# Antibody Fv designs against Alba

The target was the DNA/RNA-binding protein Alba from Sulfolobus acidocaldarius.

Target sequence: MSSGATPSNVVLVGKKPVMNYVLAALTLLNQGVSEITIKARGRAISKAVDTVEIVRNRFLPDKIEVKEIRIGSQVVTSQDGRQSRVSTIEIGIRKKA

Starting Fv, numbered sequentially along each chain: VH: EVQLVQSGAEVKKPGESLKISCKGSGYSSKDYDVGWVRQMPGKGLEWMGYILFDVLFKRYSEKFKVQVTISADKSISTAYLQWSSLKASDTAMYYCARLNILGETTSYLDVWGQGTLVTVSS VL: DIVMTQTPLSLSVTPGQPASISCRSSQSLVNRFFPNQLHWYLQKPGQSPQLLIYEVSKRYSGVPDRFSGSGSGTDFTLKISRVEAEDVGVYYCMQDLQALATFGQGTKVEIK

Predicted starting complex, target first:
Amino acid sequence: MSSGATPSNVVLVGKKPVMNYVLAALTLLNQGVSEITIKARGRAISKAVDTVEIVRNRFLPDKIEVKEIRIGSQVVTSQDGRQSRVSTIEIGIRKKA
Amino acid sequence: EVQLVQSGAEVKKPGESLKISCKGSGYSSKDYDVGWVRQMPGKGLEWMGYILFDVLFKRYSEKFKVQVTISADKSISTAYLQWSSLKASDTAMYYCARLNILGETTSYLDVWGQGTLVTVSS
Amino acid sequence: DIVMTQTPLSLSVTPGQPASISCRSSQSLVNRFFPNQLHWYLQKPGQSPQLLIYEVSKRYSGVPDRFSGSGSGTDFTLKISRVEAEDVGVYYCMQDLQALATFGQGTKVEIK
């Protein structure tokens, strides 16, 4: 029931190898989810773009389109109380009809 | 040590169904993915498609997508190749092979099963 | 589909002499994420294929150093510096650029 209408189907890209996130995205798409969002911040942003590109160019060529790309920033607080601003990205992708 | 053991040779008639198996053993708790390769008598190797065990994602080469079904039973580390209605032109050797695509390396077929000969004749 | 073209299709070699097999792809195999997506397999008579060279030039475990691979883009080569009787069989190149592999036609290597 959690198909498509909201970005609740999210892959949060972090420190793992890129293929872990690719497989997570393929899992969601294989389960019938029509739209997913790939999210990352900071140094993981490149990996989020890599994740999307590997899915649509290697595994699902001509079957995936990028809906929307949002960029931004957020303030994060480290465990010692320091704050820094990090870049963010959200990449919406969906199956083509 | 990883091994892929395929089901035995089959002699079938046109129109019959068939499901052959490829069982993996000797590997760690990590799942490995499986590709299927056809070799017609006296011919070269043809890629048929694959299945990713973790997610049961599968993809077929265009030539085979309506001819066969690829599936897996993750609980027993076994991949399957299935025909609903065999044709004489399906006579071939069928190999399974471990598809190494996890991590950051390219995919390649590093461990091969012994092959299953399928003969379809009247 | 990416077409892989091997030359020659058959090769008869005097023992101890070098052999060279070419593999050409119908489009570049350069990929930012998975470079070197060209592999070589040997199928000895009556046996399953076995991996020889992966990622253009890396020898798989147990493969003798007389085997070497090279190339980039669309043109790739497998060389055997000194052919031995055990090297008889059919050699295949394979690309996996889109995780939907294709094989070359094969090159049969025989001892004369």

All structures and binding outcomes described here were computed rather than measured.

## The CDR loops

Design 1 changed heavy-chain Gly103 to Pro in CDR-H3 and light-chain Asn31 to Ser in CDR-L1. It scored below the starting Fv, which remained the template for further mutation. Neither antibody was placed reliably on Alba, so contacts could not explain the difference.

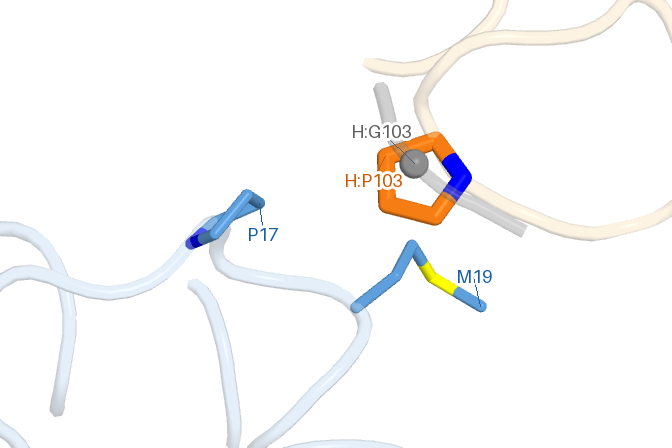
Heavy-chain Gly103 to Pro, with the old residue in gray, the new one in orange and target Pro17 and Met19 in blue. Each close-up shows one of several predicted models, with close polar atoms joined by dashes; some don't hold up in repeat predictions, and the text doesn't count them.

Design 2 paired heavy-chain Val55 to Ser in CDR-H2 with heavy-chain Gly103 to Val. The predicted effect was negative. One loop gained a hydroxyl and the other lost a flexible glycine, but the binding mode stayed uncertain.

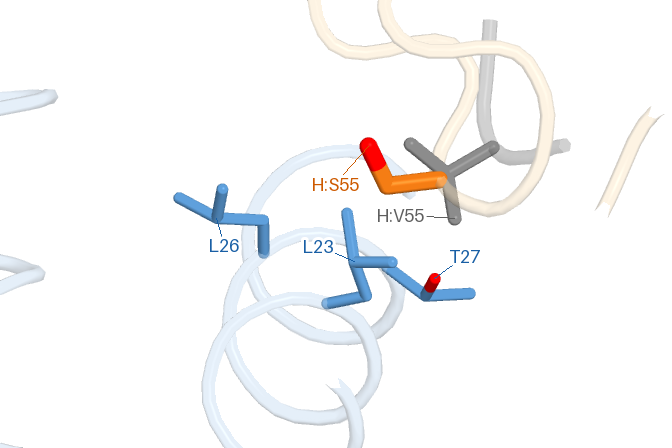
Heavy-chain Val55 to Ser, with target Leu23, Leu26 and Thr27.

With heavy-chain Val55 to His and light-chain Phe33 to His, design 3 came out behind in the prediction. Exchanging hydrophobic side chains for polar imidazole rings produced no dependable complex to interpret.

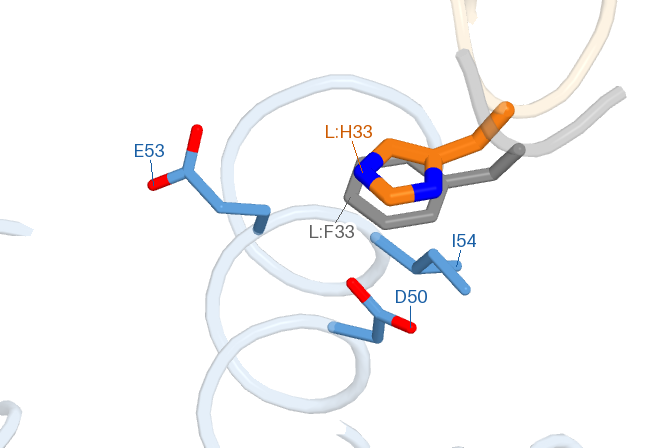
Light-chain Phe33 to His, with target Asp50, Glu53 and Ile54.

Design 4 combined heavy-chain Leu52 to Met, Leu56 to Ser and Gly103 to Asp. It was less likely to bind, by the model. CDR-H2 and CDR-H3 became more polar, and their position on the target remained unresolved.

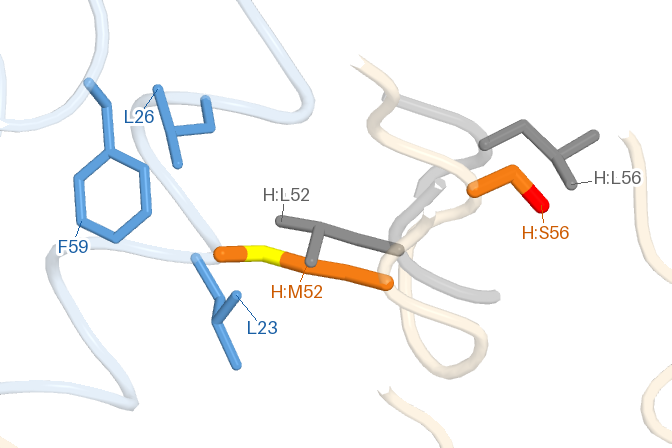
Heavy-chain Leu52 to Met and Leu56 to Ser, with target Leu23, Leu26 and Phe59.

In design 5, heavy-chain Leu52 to Trp, Ile101 to Val and Thr106 to Trp were together expected to hurt. The large aromatic rings offered more surface to bury, yet no convincing placement emerged.

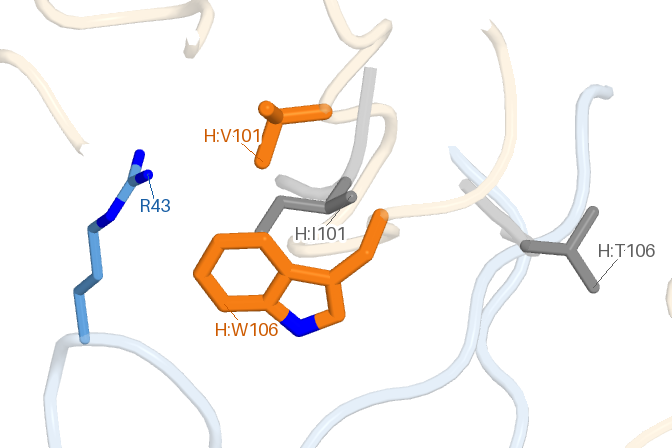
Heavy-chain Ile101 to Val and Thr106 to Trp, with target Arg43 and the old binder overlaid on the new pose.

Design 6 carried heavy-chain Val55 to Ala and Thr106 to Ser, plus light-chain Ala99 to Asp in CDR-L3. It scored below the template, still the starting Fv. The structure was again too uncertain to show why.

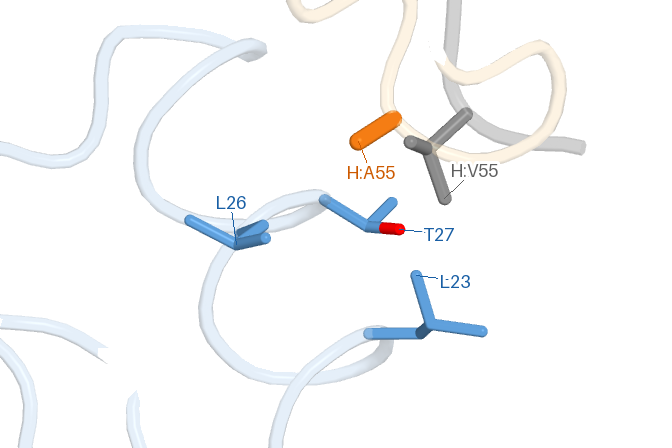
Heavy-chain Val55 to Ala, with target Leu23, Leu26 and Thr27.

## CDR-H2 and the light-chain loops

Design 7 joined heavy-chain Val55 to Ala with light-chain Asp96 to Ser in CDR-L3. It came out ahead in the prediction and became the template. The Fv now had a defined position on Alba's helices. Heavy-chain Ala55 rested against target Thr27 and hydrogen-bonded through its backbone to target Asn30, while the backbone of light-chain Ser96 bonded to target Arg58.

A small alanine may have let CDR-H2 approach the helix closely. The same alanine had been in design 6, however, so its companions mattered, and neither mutation was tested alone. Notably, the contact with the target arginine appeared as an acid was removed, and relied on the backbone rather than a salt bridge.

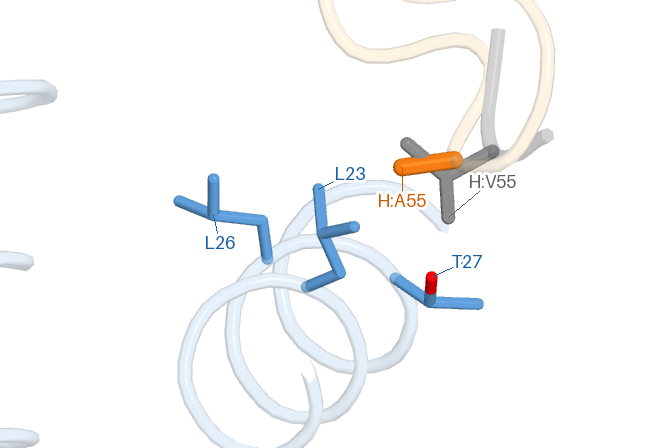
Heavy-chain Val55 to Ala, shown beside target Leu23, Leu26 and Thr27.

Design 8 changed heavy-chain Leu52 to Val and Arg59 to Val, both in CDR-H2. It scored about level with the template and was set aside. Leu52 had only grazed target Leu26 and Phe59, and its replacement only grazed target Leu23. Losing Arg59 exchanged a hydrogen bond to the backbone of target Phe59 for faint contact with Phe59 and Leu60. Heavy-chain Phe57 shifted from target Phe59 to Asn30, and light-chain Ala99 settled against target Arg58, which may have compensated.

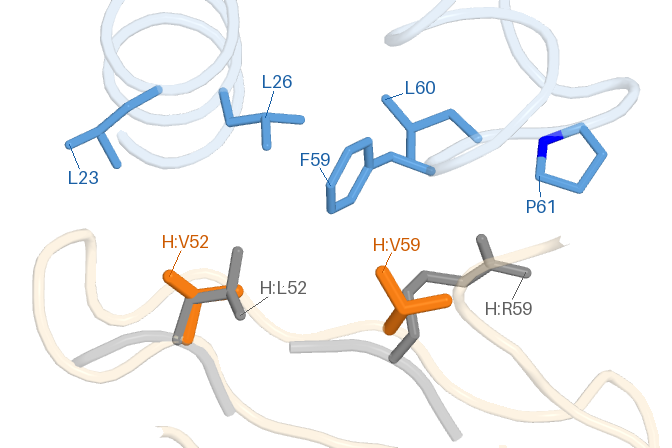
Heavy-chain Arg59 to Val and Leu52 to Val, with target Leu23, Leu26, Phe59 and Leu60.

Heavy-chain Ala55 to Pro and light-chain Phe33 to Leu, in design 9, had an essentially neutral predicted effect and were not kept. Proline reached target Leu23 as well as Thr27, but the backbone bond to Asn30 disappeared. Leucine retained the phenylalanine's contact with target Asp50 and lost Ile54. Target Arg58 gave up its bonds to the backbone of light-chain Ser96 and Leu97 and bonded to that of heavy-chain Thr105. Gains and losses apparently balanced.

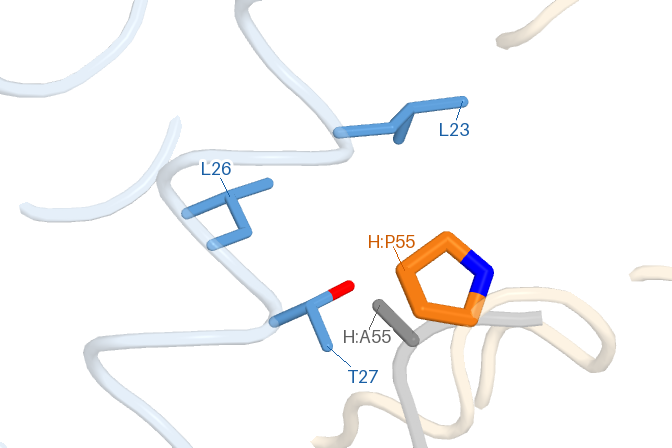
Heavy-chain Ala55 to Pro, with target Leu23, Leu26 and Thr27.

## CDR-H3 and the light chain around target Met19 and Arg58

Design 10 combined heavy-chain Gly103 to Pro and Glu104 to Ser with light-chain Phe33 to Leu. By the model it was more likely to bind, and all three mutations were carried forward. Pro103 brushed target Met19 as the glycine had, and Ser104 also brushed it, whereas the glutamate had made no consistent contact. Leu33 lay against target Glu53 in addition to Asp50 and Ile54. Target Arg58 gained a hydrogen bond from light-chain Gln37 and lost its bond to the backbone of light-chain Leu97.

Proline may have stiffened CDR-H3, and serine removed a charge with no target partner. Pro103 and Leu33 had each appeared earlier without a gain, so the credit stayed with the combination.

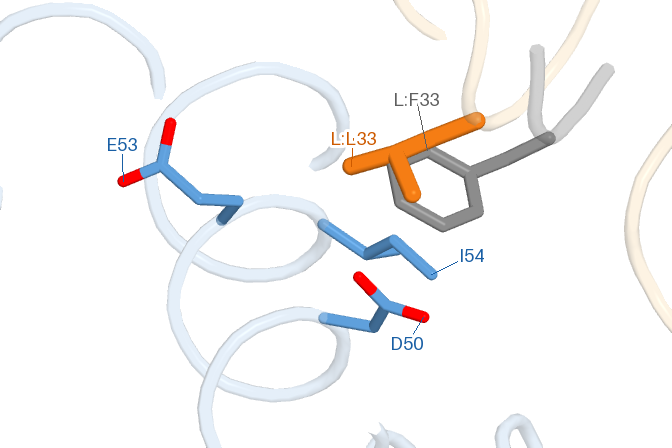
Light-chain Phe33 to Leu, with target Asp50, Glu53 and Ile54.

Design 11 introduced heavy-chain Leu56 to Gly with light-chain Leu97 to Phe and Ala99 to Thr. The predicted effect was positive, making this the new template. Thr99 kept the alanine's packing against target Arg58 and Phe59 and added a hydrogen bond between its own backbone and that of Arg58. Gly56 preserved the backbone bond to target Asn30, which evidently needed no leucine side chain, and Phe97 only skimmed target Arg58, as leucine had.

Elsewhere, heavy-chain Arg59 gained packing against target Leu60, while heavy-chain Leu52 and Phe57 lost theirs against Phe59. Heavy-chain Lys65 also drew away from the like-charged target Lys63. The added backbone bond was a plausible contributor, though no variant isolated it.

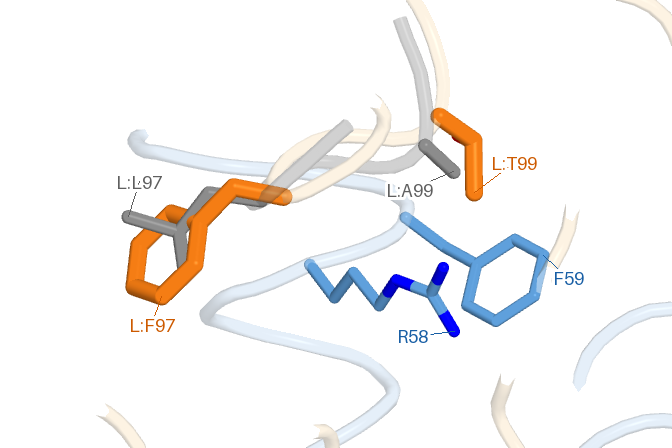
Light-chain Ala99 to Thr and Leu97 to Phe, with target Arg58 and Phe59.

Design 12 changed heavy-chain Ile101 to Met and Thr105 to Arg, along with light-chain Leu33 to Lys. It scored far below the template and could no longer be placed reliably. In the template, Ile101 had covered target Met19 and Phe59, Thr105 had touched Met19 and bonded to Arg58, and Leu33 had covered Asp50 and Ile54. Long, positive side chains probably suited these largely hydrophobic contacts poorly, especially near target Arg58, even with an acid within reach of the lysine.

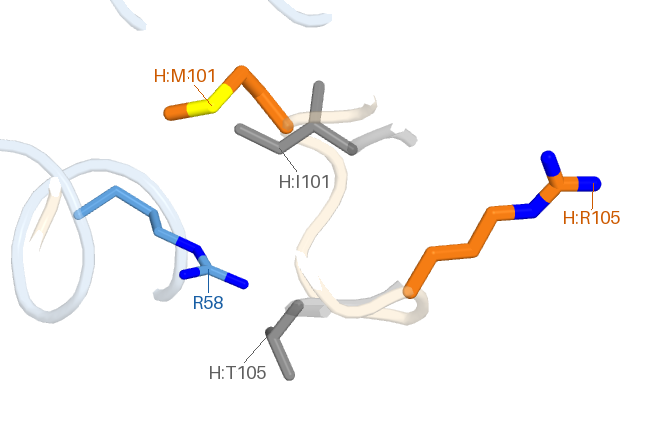
Heavy-chain Thr105 to Arg and Ile101 to Met, with target Arg58 and the old binder overlaid on the new pose.

With heavy-chain Thr105 to Pro and Ser107 to Phe, plus light-chain Ser96 to Ala, design 13 came out about even, and the template stood. Pro105 held on to target Met19 but lost the backbone bond to Arg58. Phe107 replaced the serine's hydrogen bond to that arginine with a glancing contact. Ala96 kept its backbone bond, suggesting that the hydroxyl there was dispensable. New packing of light-chain Gln37 against target Arg58, and of heavy-chain Ile101 against target Leu23, may have offset the losses.

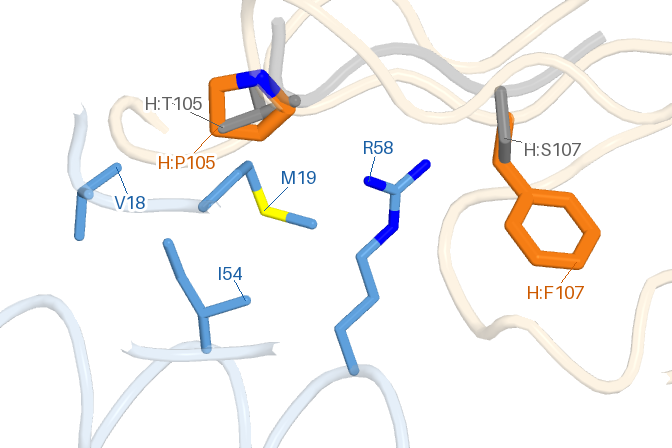
Heavy-chain Thr105 to Pro and Ser107 to Phe, with target Val18, Met19, Ile54 and Arg58.

## CDR-L3 and target Arg58 to Leu60

Design 14 combined heavy-chain Val34 to Ile in CDR-H1 with light-chain Gln37 to Ala and Thr99 to Leu. The predicted effect was strongly negative, leaving no trustworthy complex. Val34 had made no lasting contact with Alba. Gln37 had hydrogen-bonded to target Arg58, which an alanine side chain cannot do, and Thr99 had fitted against target Arg58 and Phe59. Disturbing the arginine's partners was a likely cause, although a change within the Fv from Ile34 could not be excluded.

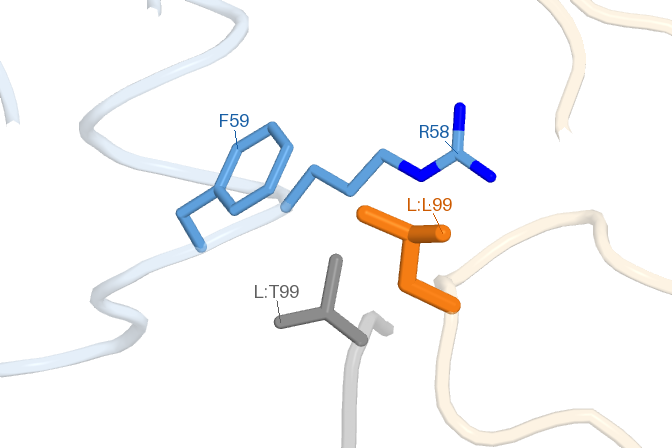
Light-chain Thr99 to Leu, with target Arg58 and Phe59.

Heavy-chain Phe57 to Glu and light-chain Thr99 to Trp made design 15 far less likely to bind, by the model. Its position on Alba became uncertain. Phe57 had lain against target Leu26 and Leu60, where a carboxylate would presumably pay to shed water without gaining a partner. Tryptophan may also have crowded target Arg58 and Phe59, where threonine had allowed the backbones to meet.

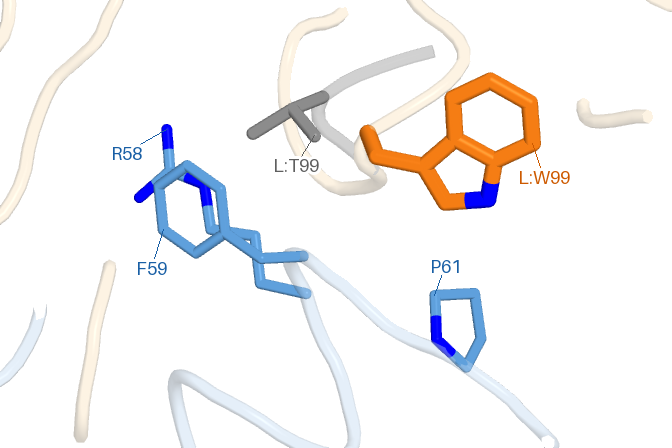
Light-chain Thr99 to Trp, with target Arg58, Phe59 and Pro61.

Design 16 paired heavy-chain Arg59 to Met with light-chain Thr99 to Tyr. It came out behind in the prediction and was dropped. Tyrosine preserved the threonine's packing and backbone bond, so a large side chain could fit there. Met59 still touched target Leu60 but lost the hydrogen bond to the backbone of target Phe59.

Despite some new packing elsewhere, CDR-H2 loosened: heavy-chain Ala55, Gly56 and Phe57 lost their respective contacts with target Thr27, Asn30 and Leu60. The arginine may have helped seat this loop, although design 8 had lost it at no net cost.

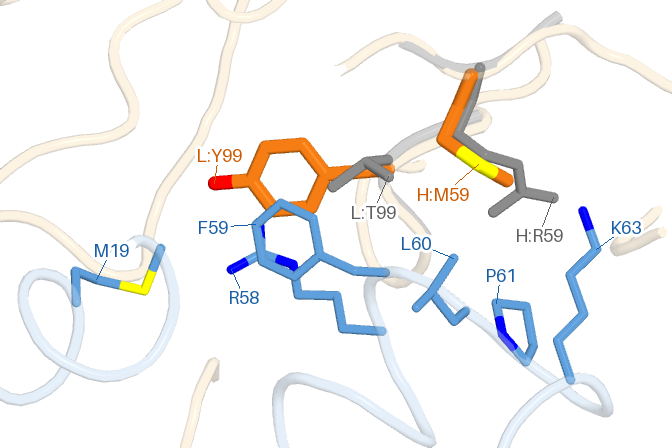
Light-chain Thr99 to Tyr and heavy-chain Arg59 to Met, with target Arg58, Phe59, Leu60 and Pro61.

## The flanks of CDR-H3

Design 17 changed heavy-chain Thr105 to Pro and Thr106 to Ser. The pair was expected neither to help nor to hurt, and design 11 remained the template. Pro105 kept both the packing against target Met19 and the backbone bond to Arg58, while position 106 stayed at the arginine's fringe. Several contacts lapsed, including the bond from heavy-chain Ser107 to target Arg58, but light-chain Gln37 gained packing there, perhaps making up the difference.

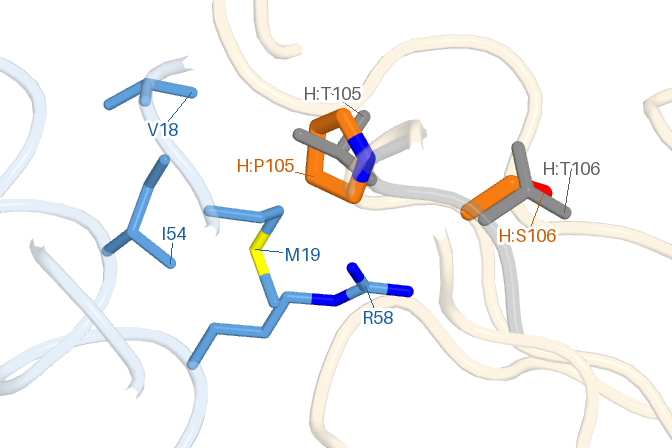
Heavy-chain Thr105 to Pro and Thr106 to Ser, with target Val18, Met19, Ile54 and Arg58.

Design 18 changed heavy-chain Leu99 to Phe and Ser107 to Met. It scored above the template and replaced it. Direct contacts did not explain the gain: position 99 had no steady contact with Alba before or after, and Met107 traded a hydrogen bond to target Arg58 for a marginal touch. However, heavy-chain Leu102 and Pro103 now packed against target Asn20 and Pro17 respectively, and light-chain Gln37 against target Arg58. The larger residues may have repositioned CDR-H3 from its base.

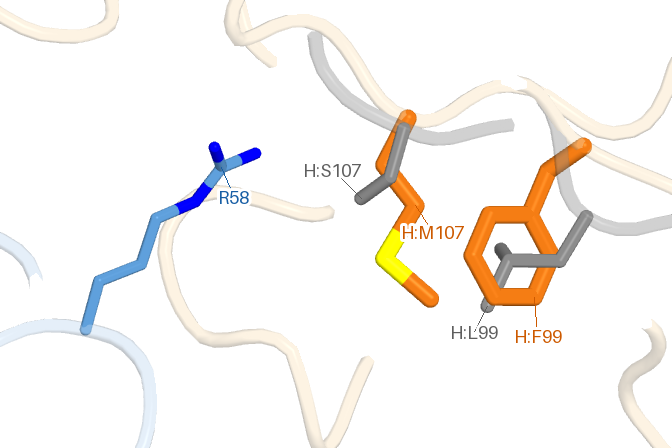
Heavy-chain Ser107 to Met and Leu99 to Phe, with target Arg58.

## The whole interface

Design 18 was the best overall, with a confidently predicted interface that scored far above the start. It carried heavy-chain Ala55, Gly56, Phe99, Pro103, Ser104 and Met107, and light-chain Leu33, Ser96, Phe97 and Thr99.

Final sequence: VH: EVQLVQSGAEVKKPGESLKISCKGSGYSSKDYDVGWVRQMPGKGLEWMGYILFDAGFKRYSEKFKVQVTISADKSISTAYLQWSSLKASDTAMYYCARFNILPSTTMYLDVWGQGTLVTVSS VL: DIVMTQTPLSLSVTPGQPASISCRSSQSLVNRLFPNQLHWYLQKPGQSPQLLIYEVSKRYSGVPDRFSGSGSGTDFTLKISRVEAEDVGVYYCMQSFQTLATFGQGTKVEIK

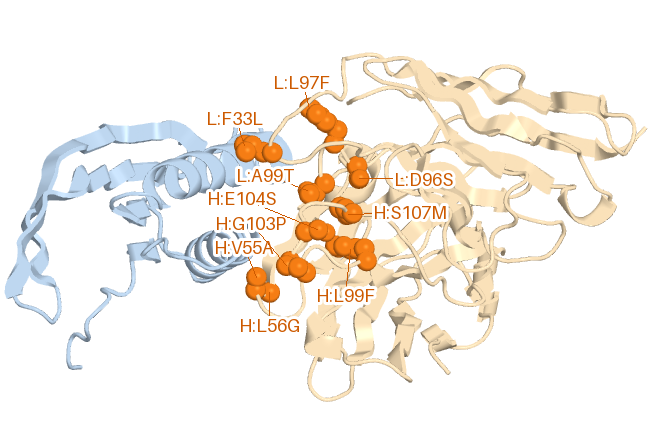
The final complex, with Alba in pale blue, the Fv in pale orange and side chains that differ from the start as orange spheres.

The predictions favored surrounding target Arg58 with neutral hydrogen-bond partners: light-chain Gln37 and the backbones of light-chain Ser96, Phe97 and Thr99 and heavy-chain Thr105. Nearby, hydrophobic light-chain Leu33 and Phe34 covered target Ile54, and light-chain Arg32, never varied, formed a salt bridge with target Asp50.

They also favored nonpolar side chains at heavy-chain 101 to 103 over target Pro17, Met19 and Leu23, with bulkier hydrophobic residues at the base of that loop. In CDR-H2, the preferred arrangement had small residues at heavy-chain 55 and 56 beside target Thr27 and Asn30, heavy-chain Phe57 against target Leu26 and Leu60, and heavy-chain Arg59 bonded to the target backbone. Heavy-chain Lys65 again lay near target Lys63, a possible repulsion left untested.

The most disfavored combinations put charge at packing positions (heavy-chain 57 and 105, light-chain 33) or removed light-chain Gln37. Every design that enlarged light-chain Thr99 also fell behind. Because mutations always came in groups, these predicted preferences were firmer for the combinations than for any single residue.